# Side-chain swaps in a minibinder against a DUF3221 domain

A single tyrosine, set in a β-strand, is the only aromatic residue at the site considered here. Aliphatic, polar and charged residues make up most of the rest. The site belongs to the target, a DUF3221 domain-containing protein from Bacillaceae, and the binder was a 72-residue miniprotein. All structures and effects on binding described below were inferred by computation, and none was observed in an experiment.

Target sequence: MFMLTGCSFSQGEAIESIKGEIEKVDAEDHSVLVGCSDDMHLKKEDKDNLIQYLCTVNVSEETSVINEKTGERLSFSNLNVGQLVKVMLTRPQEVNKNQETRVMTAKEIIAY

Starting binder sequence: NNYEPFNLKALAPNGELVSLRVYKVSEKEAEKIAKILKKKGLPFKARMDSEGRAFVIAPEKTQKEVEKILKQ

This is the structural model for those sequences.
Amino acid sequence: MFMLTGCSFSQGEAIESIKGEIEKVDAEDHSVLVGCSDDMHLKKEDKDNLIQYLCTVNVSEETSVINEKTGERLSFSNLNVGQLVKVMLTRPQEVNKNQETRVMTAKEIIAY
Amino acid sequence: NNYEPFNLKALAPNGELVSLRVYKVSEKEAEKIAKILKKKGLPFKARMDSEGRAFVIAPEKTQKEVEKILKQ
Repeated sequence: MFMLTGCSFSQGEAIESIKGEIEKVDAEDHSVLVGCSDDMHLKKEDKDNLIQYLCTVNVSEETSVINEKTGERLSFSNLNVGQLVKVMLTRPQEVNKNQETRVMTAKEIIAY
Repeated sequence: NNYEPFNLKALAPNGELVSLRVYKVSEKEAEKIAKILKKKGLPFKARMDSEGRAFVIAPEKTQKEVEKILKQ
């Protein structure tokens, strides 16, 4: 097994969490759409763009949902459009303009 | 034209329901609209979904300008 140190990929853009507003709740798919542009490594020309990128966040039965103010555990049904959340990912991943990178699973959701 | 804009209501931070109109557009169109609206100081939001589509979401005061741009 070889590790090639000469490969300076943009792989250093892997993130462990996103923070943004819930734009949509999909009860059938057990998922939420969360704005994630601020957590992406966008080029400067794309960062000045008012287009916001949405991340699909899958909420599993193992996902803990916590009220930030009280520390209380919540359920998926307590997630609402407009709510600010921090989503801890089950695994670090690159998140970019490629739509396939904007699908993820939550380990923990902190609702503000 | 084949645009099918739709209306939705959203809850503002002060608890009021506001009327928004959502325009499904290409990414290129959304960038053009955003540039013009930003220059004019008109409120709006633009969203890129996970399917490669863009949406321009405009309150009433902005809707006329968006529709003007799309008519061009």

At each step, one or more swaps were made in the working design, meaning the best binder found up to then, and the variant was compared with it. The starting binder served as the first working design, although the model could not place it on the target with confidence.

## Step 1: Met48→Phe

Met48→Phe, in the binder's second strand, was disfavored by the calculation. The swap exchanged a flexible hydrophobic side chain for a rigid aromatic one. Neither version had a dependable placement on the target, so no contacts could explain the difference, and the starting sequence was retained.

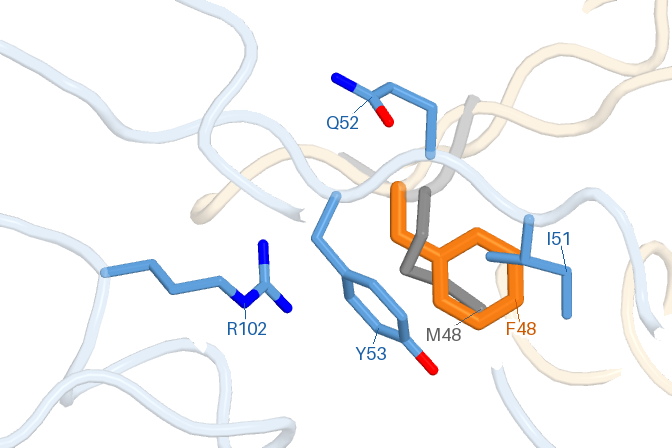
Met48→Phe near target Ile51, Gln52, Tyr53 and Arg102, with the old side chain in gray, the new one in orange and the target's residues in blue. The close-ups each come from a single predicted structure, whose polar contacts are dashed; a bond that most other predictions lack is treated as absent in the text.

## Step 2: Glu31→Tyr

With Glu31→Tyr, in the binder's first helix, computed binding went up. The model now found a credible arrangement for the complex, in which the new tyrosine rested against target Leu50 and Ile51 and formed a hydrogen bond with target Tyr53.

Tyrosine plausibly suited this patch because it offers both kinds of chemistry. Its ring can cover aliphatic side chains that a charged glutamate would complement poorly, while its hydroxyl remains available to a polar partner. The variant became the working design.

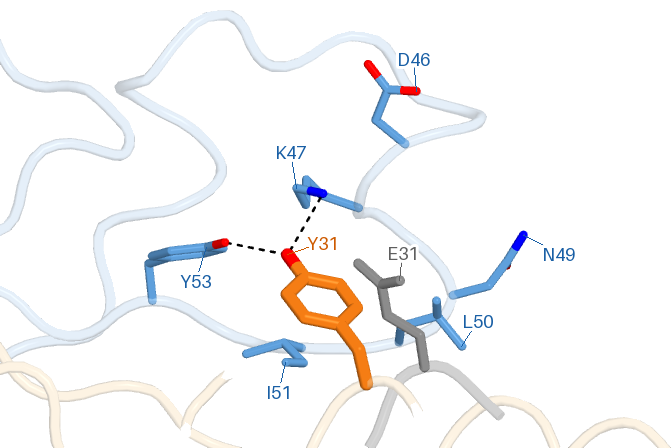
Glu31→Tyr with target Leu50, Ile51, Tyr53 and neighboring residues.

## Step 3: Pro5→Phe

Pro5→Phe, in a loop near the binder's N-terminus, was predicted to boost binding. Neither the proline nor the phenylalanine touched the target consistently, so the contacts did not account for the gain. Removing proline frees the backbone and restores an amide hydrogen, which may have helped indirectly. Phe5 was carried forward alongside Tyr31.

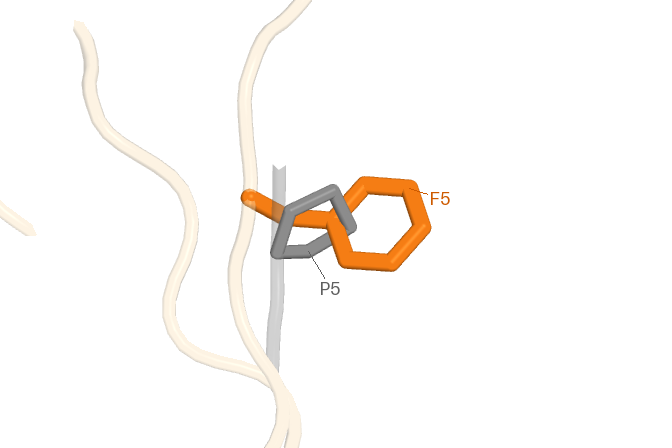
Pro5→Phe, with no target residue close enough to be drawn.

## Step 4: Ser50→His

Ser50→His made the binder far less likely to bind, by the model. From the loop after the second strand, the serine had hydrogen-bonded to target Thr56 and lain against target Arg102. With histidine there, the complex could no longer be modelled reliably. An imidazole can also form hydrogen bonds, but it is much larger and probably could not reproduce the short reach of the serine hydroxyl. Ser50 stayed.

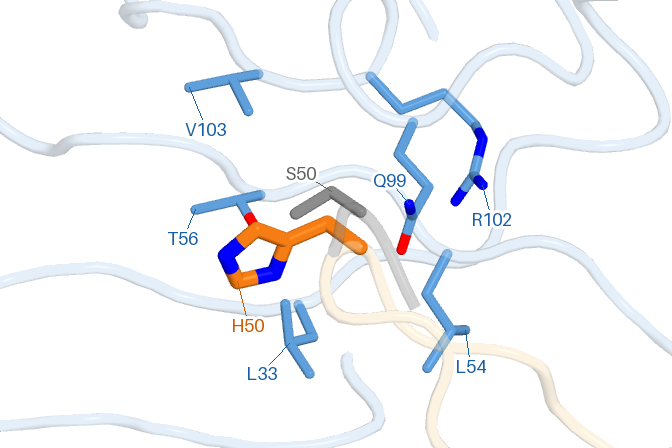
Ser50→His among target Leu33, Leu54, Thr56, Gln99, Arg102 and Val103.

## Step 5: Met48→Phe

Met48→Phe, now made in the binder containing Phe5 and Tyr31, left computed binding essentially unchanged. The methionine had touched target Tyr53, and its backbone had paired with the backbones of target Gln52 and Leu54. Phenylalanine preserved these interactions and also reached target Ile51.

Pairing between strands relies on main-chain atoms, which may be why either hydrophobic side chain served. The added contact brought no evident benefit, and the working design kept its methionine.

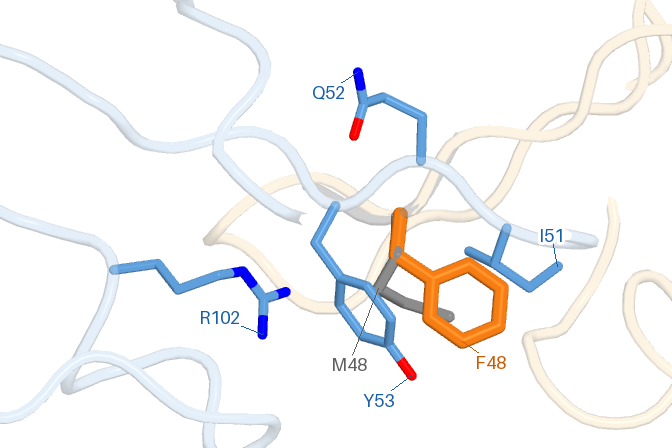
Met48→Phe beside target Ile51, Gln52, Tyr53 and Arg102.

## Step 6: Ser50→Gly

Computed binding fell steeply with Ser50→Gly. Deleting the side chain removed the hydroxyl available to target Thr56 and the small surface that had met target Arg102, and the binder's position became uncertain. Glycine may also have loosened the loop. Since both a larger and a smaller residue had now fared badly, crowding alone could not explain the preference for serine. The swap was discarded.

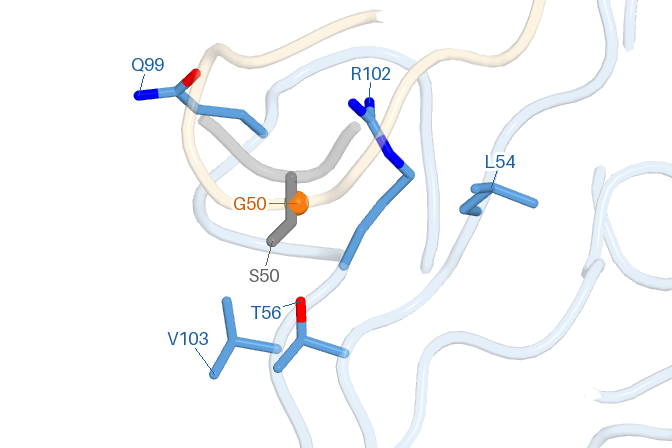
Ser50→Gly with target Leu54, Thr56, Gln99, Arg102 and Val103.

## Step 7: Gly52→Asp

Gly52→Asp, two residues further along the same binder loop, was strongly disfavored by the calculation. The glycine had only grazed target Gln99, yet the aspartate variant had no trustworthy docking arrangement. So light a contact hardly explained the loss. Glycine can adopt backbone angles that are costly for other residues and leaves room for a close approach, and either property might have mattered here. Gly52 was kept.

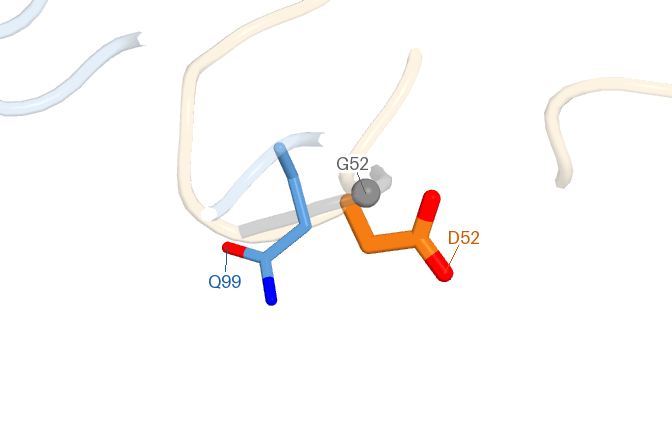
Gly52→Asp next to target Gln99.

## Step 8: Glu27→Met

Glu27→Met, in the binder's first helix, was predicted to diminish binding sharply. The glutamate had formed a hydrogen bond with target Tyr53, and with methionine the model lost confidence in where the binder sat. Methionine is of comparable length, but its sulfur is a poor substitute for a carboxylate as a hydrogen-bond acceptor. The result suggested that, in this design, the tyrosine's hydroxyl was better served by a polar neighbor. The working design was unchanged.

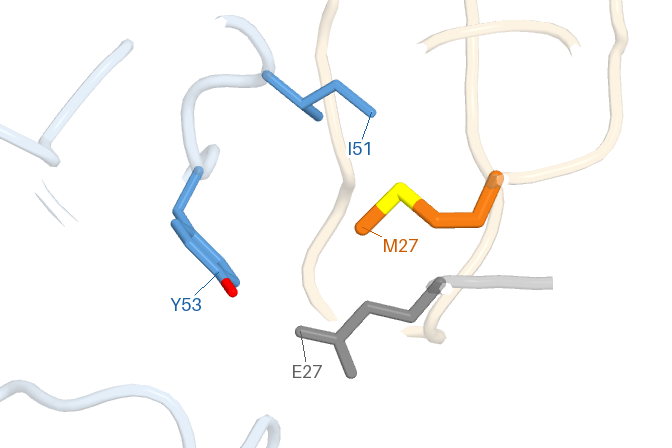
Glu27→Met near target Ile51 and Tyr53.

## Step 9: Ala10→Ser + Asn14→Gly + Met48→Phe

The combination Ala10→Ser + Asn14→Gly + Met48→Phe was favored by the calculation. Binder loop positions 10 and 14 had no persistent contact with the target before or after. Phe48 again maintained the backbone pairing with target Gln52 and Leu54, and lay against Ile51 as well as Tyr53.

The binder also settled into a different position. Its Asn7 gained a hydrogen bond to target Glu21, and its Phe44 met target Leu50, while its Ala34 lost contact with that leucine. Phe48 alone had been neutral in the same background, so the loop swaps presumably contributed, alone or together with it, but no single swap could be credited. All three entered the working design.

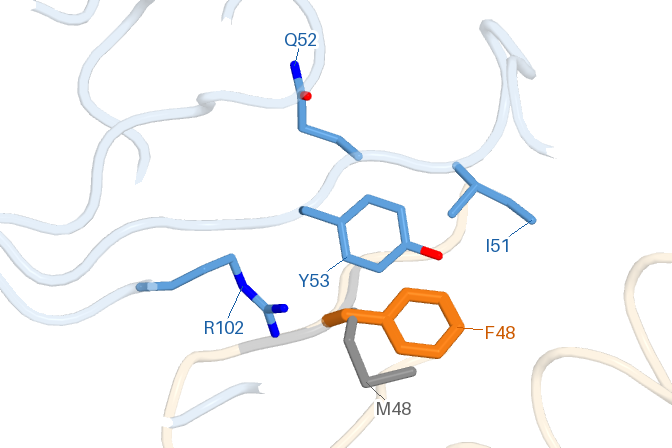
Met48→Phe, one of the three swaps, with target Ile51, Gln52, Tyr53 and Arg102.

## Step 10: Phe44→Leu

After Phe44→Leu, the binder was much less likely to bind, according to the model. The phenylalanine, in a loop preceding the second strand, had leaned on target Leu50, whereas the leucine variant could not be positioned with any certainty. Hydrophobicity alone was apparently insufficient. The broad, flat ring may have been needed to reach the target or to support the binder's own fold, and it was retained.

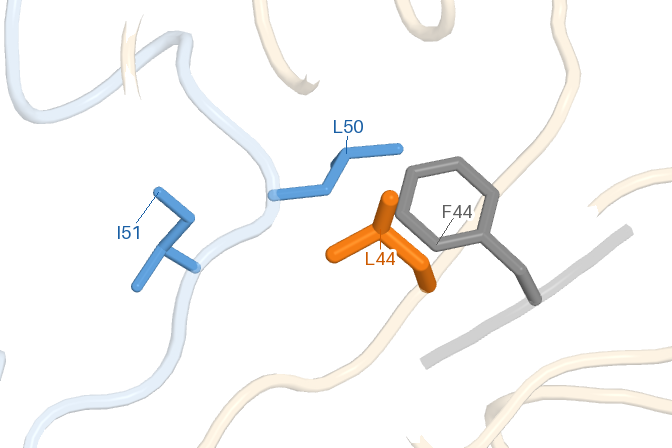
Phe44→Leu beside target Leu50 and Ile51.

## Step 11: Ser50→Asp

Computed binding went down with Ser50→Asp. The aspartate touched target Gln99 in place of the serine's partners, Thr56 and Arg102. Elsewhere, binder Tyr31 lost its hydrogen bond to target Tyr53, Phe44 left Leu50, and Arg47 no longer rested on Glu23. New contacts from binder Ala34 to Leu50 and from Phe48 to Gln52 evidently did not compensate.

A negative charge might have seemed a good match for target Arg102, but no salt bridge appeared. This again pointed to a need for a small, neutral hydroxyl, and the serine remained.

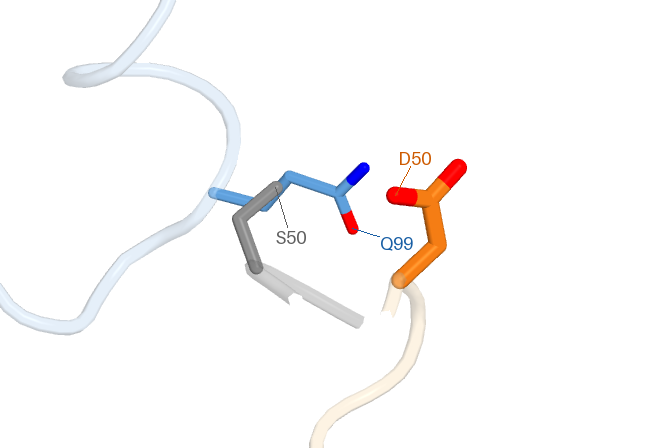
Ser50→Asp near target Gln99, with the old binder laid onto the new pose.

## Step 12: Phe6→Ala

Phe6→Ala was predicted to diminish binding. In the binder's N-terminal loop, the phenylalanine had only brushed target Glu23 and Val81, and alanine made no lasting contact. The binder nevertheless moved, losing the hydrogen bonds from its Asn7 to target Glu21 and from its Tyr31 to target Tyr53, along with the contact between its Phe48 and target Ile51.

Binder Glu27 picked up a hydrogen bond to Tyr53 and lay against both that residue and target Lys97, without restoring computed binding. The ring at position 6 may therefore have helped to orient the binder more than its light contacts implied. It was kept.

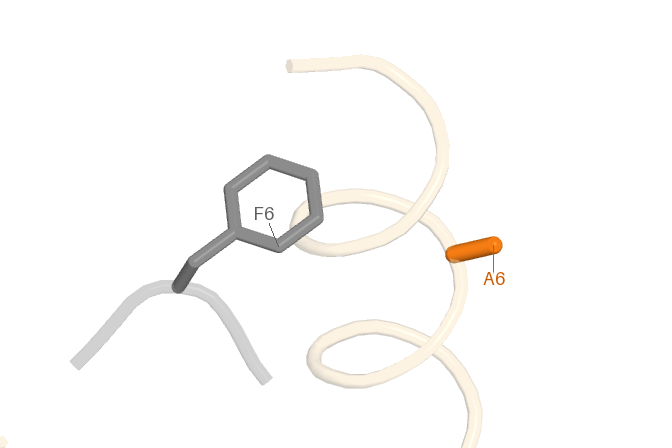
Phe6→Ala, with the old binder laid onto the new pose and no target residue close enough to be drawn.

## Step 13: Phe6→Asn + Arg47→Lys + Gly52→Glu

The calculation heavily disfavored Phe6→Asn + Arg47→Lys + Gly52→Glu. Asn6 formed a backbone hydrogen bond with target Glu23 and touched Gly82. In the second strand, Lys47 preserved the arginine's salt bridge to Glu23 and hydrogen-bonded to Gln52, but no longer lay along those residues and Leu54. Glu52 rested against target Gln99, where the glycine had by then been making a backbone hydrogen bond. Binder Glu27 also gained a salt bridge to target Arg102.

New polar contacts were thus no guarantee of a better prediction. The loss was consistent with the earlier costs of replacing Phe6 and Gly52, although this step could not apportion it. None of the swaps was adopted here.

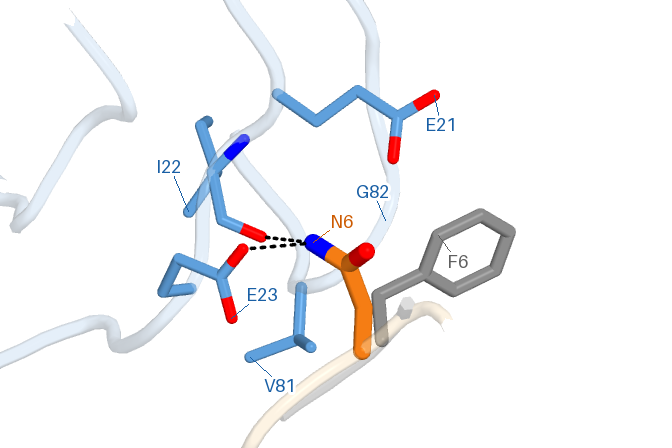
Phe6→Asn, one of the three swaps, with target Glu21, Ile22, Glu23, Val81 and Gly82.

## Step 14: Asn7→Asp

Asn7→Asp made no appreciable difference to computed binding. The binder's asparagine had hydrogen-bonded to target Glu21, while the aspartate had no regular partner on the target. A carboxylate lacks the amide's donor hydrogens and would tend to avoid a glutamate, which could explain the lost bond. That bond apparently contributed little, but with nothing gained, Asn7 stayed.

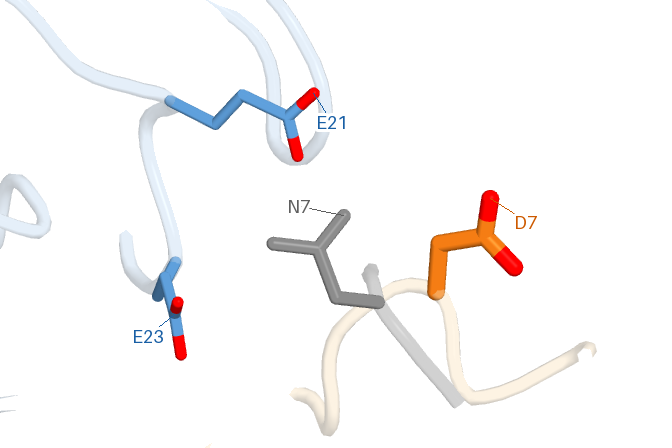
Asn7→Asp near target Glu21 and Glu23.

## Step 15: Arg47→Lys

On its own, Arg47→Lys made the binder more likely to bind, by the model. Like the arginine, the lysine formed a salt bridge with target Glu23 and lay along Glu23, Gln52 and Leu54. The only other change was that binder Ala46 stopped touching target Ile51, so the contacts offered no clear reason for the gain.

Both residues pair a positive tip with an aliphatic stem, and the slimmer lysine may simply have fitted more easily. The result also suggested that the loss in step 13 arose from the other swaps or from the combination. Lys47 joined the working design.

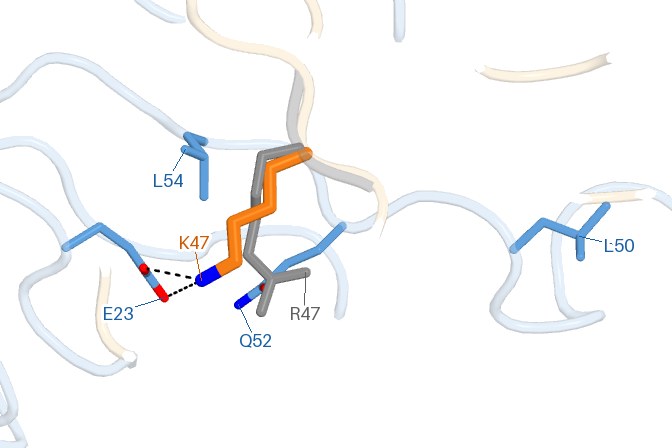
Arg47→Lys with target Glu23, Leu50, Gln52 and Leu54.

## Step 16: Ser50→Asp

In the binder containing Lys47, Ser50→Asp sent computed binding far down. The serine had still been hydrogen-bonded to target Thr56 and in contact with Arg102, and this time the aspartate variant yielded no reliable complex. The direction matched step 11, though the penalty was larger. A close fit around the serine hydroxyl remained the simplest interpretation, and the swap was rejected.

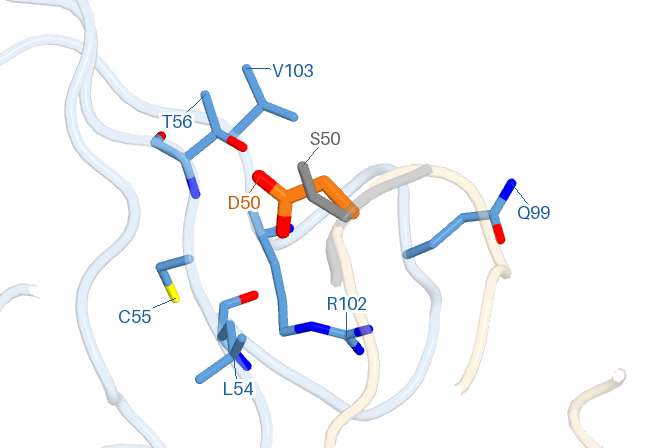
Ser50→Asp with target Leu54, Thr56, Gln99, Arg102 and their neighbors, the variant being laid onto the earlier design's pose.

## Step 17: Phe5→Thr + Lys9→Pro + Lys47→Gln

Phe5→Thr + Lys9→Pro + Lys47→Gln was neither favored nor disfavored by the calculation. Binder Phe5 had come to rest against target Lys24, and Lys9 had skimmed target Gly82, but neither replacement stayed in contact. Binder Asn7 also lost its hydrogen bonds to Glu21 and Glu23.

Gln47 exchanged the salt bridge for hydrogen bonds to target Glu23 and Gln52, while still lying against Gln52 and Leu54. A long, neutral donor therefore seemed tolerable, although opposing effects among the swaps could have cancelled. The working design was left as it was.

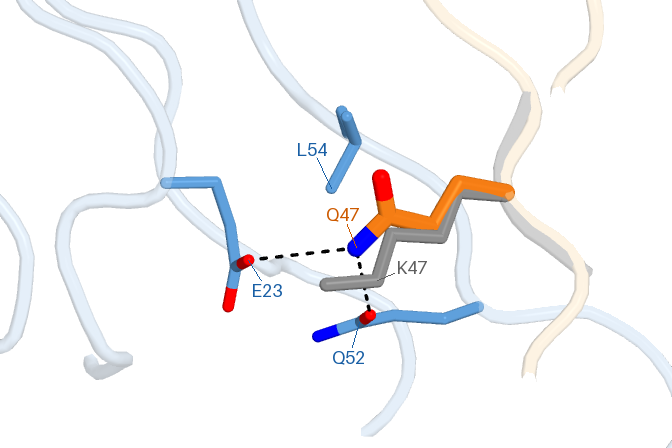
Lys47→Gln, one of the three swaps, with target Glu23, Gln52 and Leu54.

## The final design

The best design overall was the one reached in step 15, carrying Pro5→Phe + Ala10→Ser + Asn14→Gly + Glu31→Tyr + Arg47→Lys + Met48→Phe. The calculation favored it far above the starting binder and predicted its interface with confidence.

Final binder sequence: NNYEFFNLKSLAPGGELVSLRVYKVSEKEAYKIAKILKKKGLPFKAKFDSEGRAFVIAPEKTQKEVEKILKQ

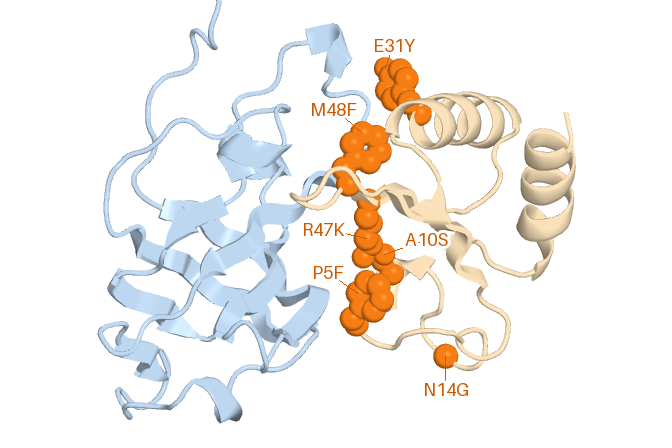
The final complex, with the target in pale blue, the binder in pale orange and the side chains that differ from the start as orange spheres.

## What the predictions favored at this site

The modelled interface centered on strand pairing, with the backbones of binder Ala46 and Phe48 bonded to target Gln52 and, for Phe48, also Leu54. The predictions favored a long, hydrogen-bond-donating side chain at binder position 47, facing target Glu23, with lysine preferred to arginine. Position 48 accommodated methionine or phenylalanine against target Tyr53.

Target Leu50 and Ile51 called for nonpolar cover. In the final model, binder Tyr31 covered both, while Ala34 and Lys38 also touched Leu50 and Lys38 bonded to the backbone of target Asp48. Phe44 and the polar Glu27 were not among the final contacts, yet replacing them with leucine and methionine, respectively, had been strongly disfavored.

Toward target Thr56, Gln99 and Arg102, the predictions favored a compact binder loop with serine at position 50 and glycine at 52. At the N-terminus they favored keeping Phe6, which finally lay against target Leu54 and paired its backbone with Glu23, whereas the side-chain bond from Asn7 to target Glu21 appeared dispensable. The changes to avoid, by the model, were histidine, glycine or aspartate in place of Ser50, an acidic residue in place of Gly52, and smaller side chains in place of the rings at positions 6 and 44.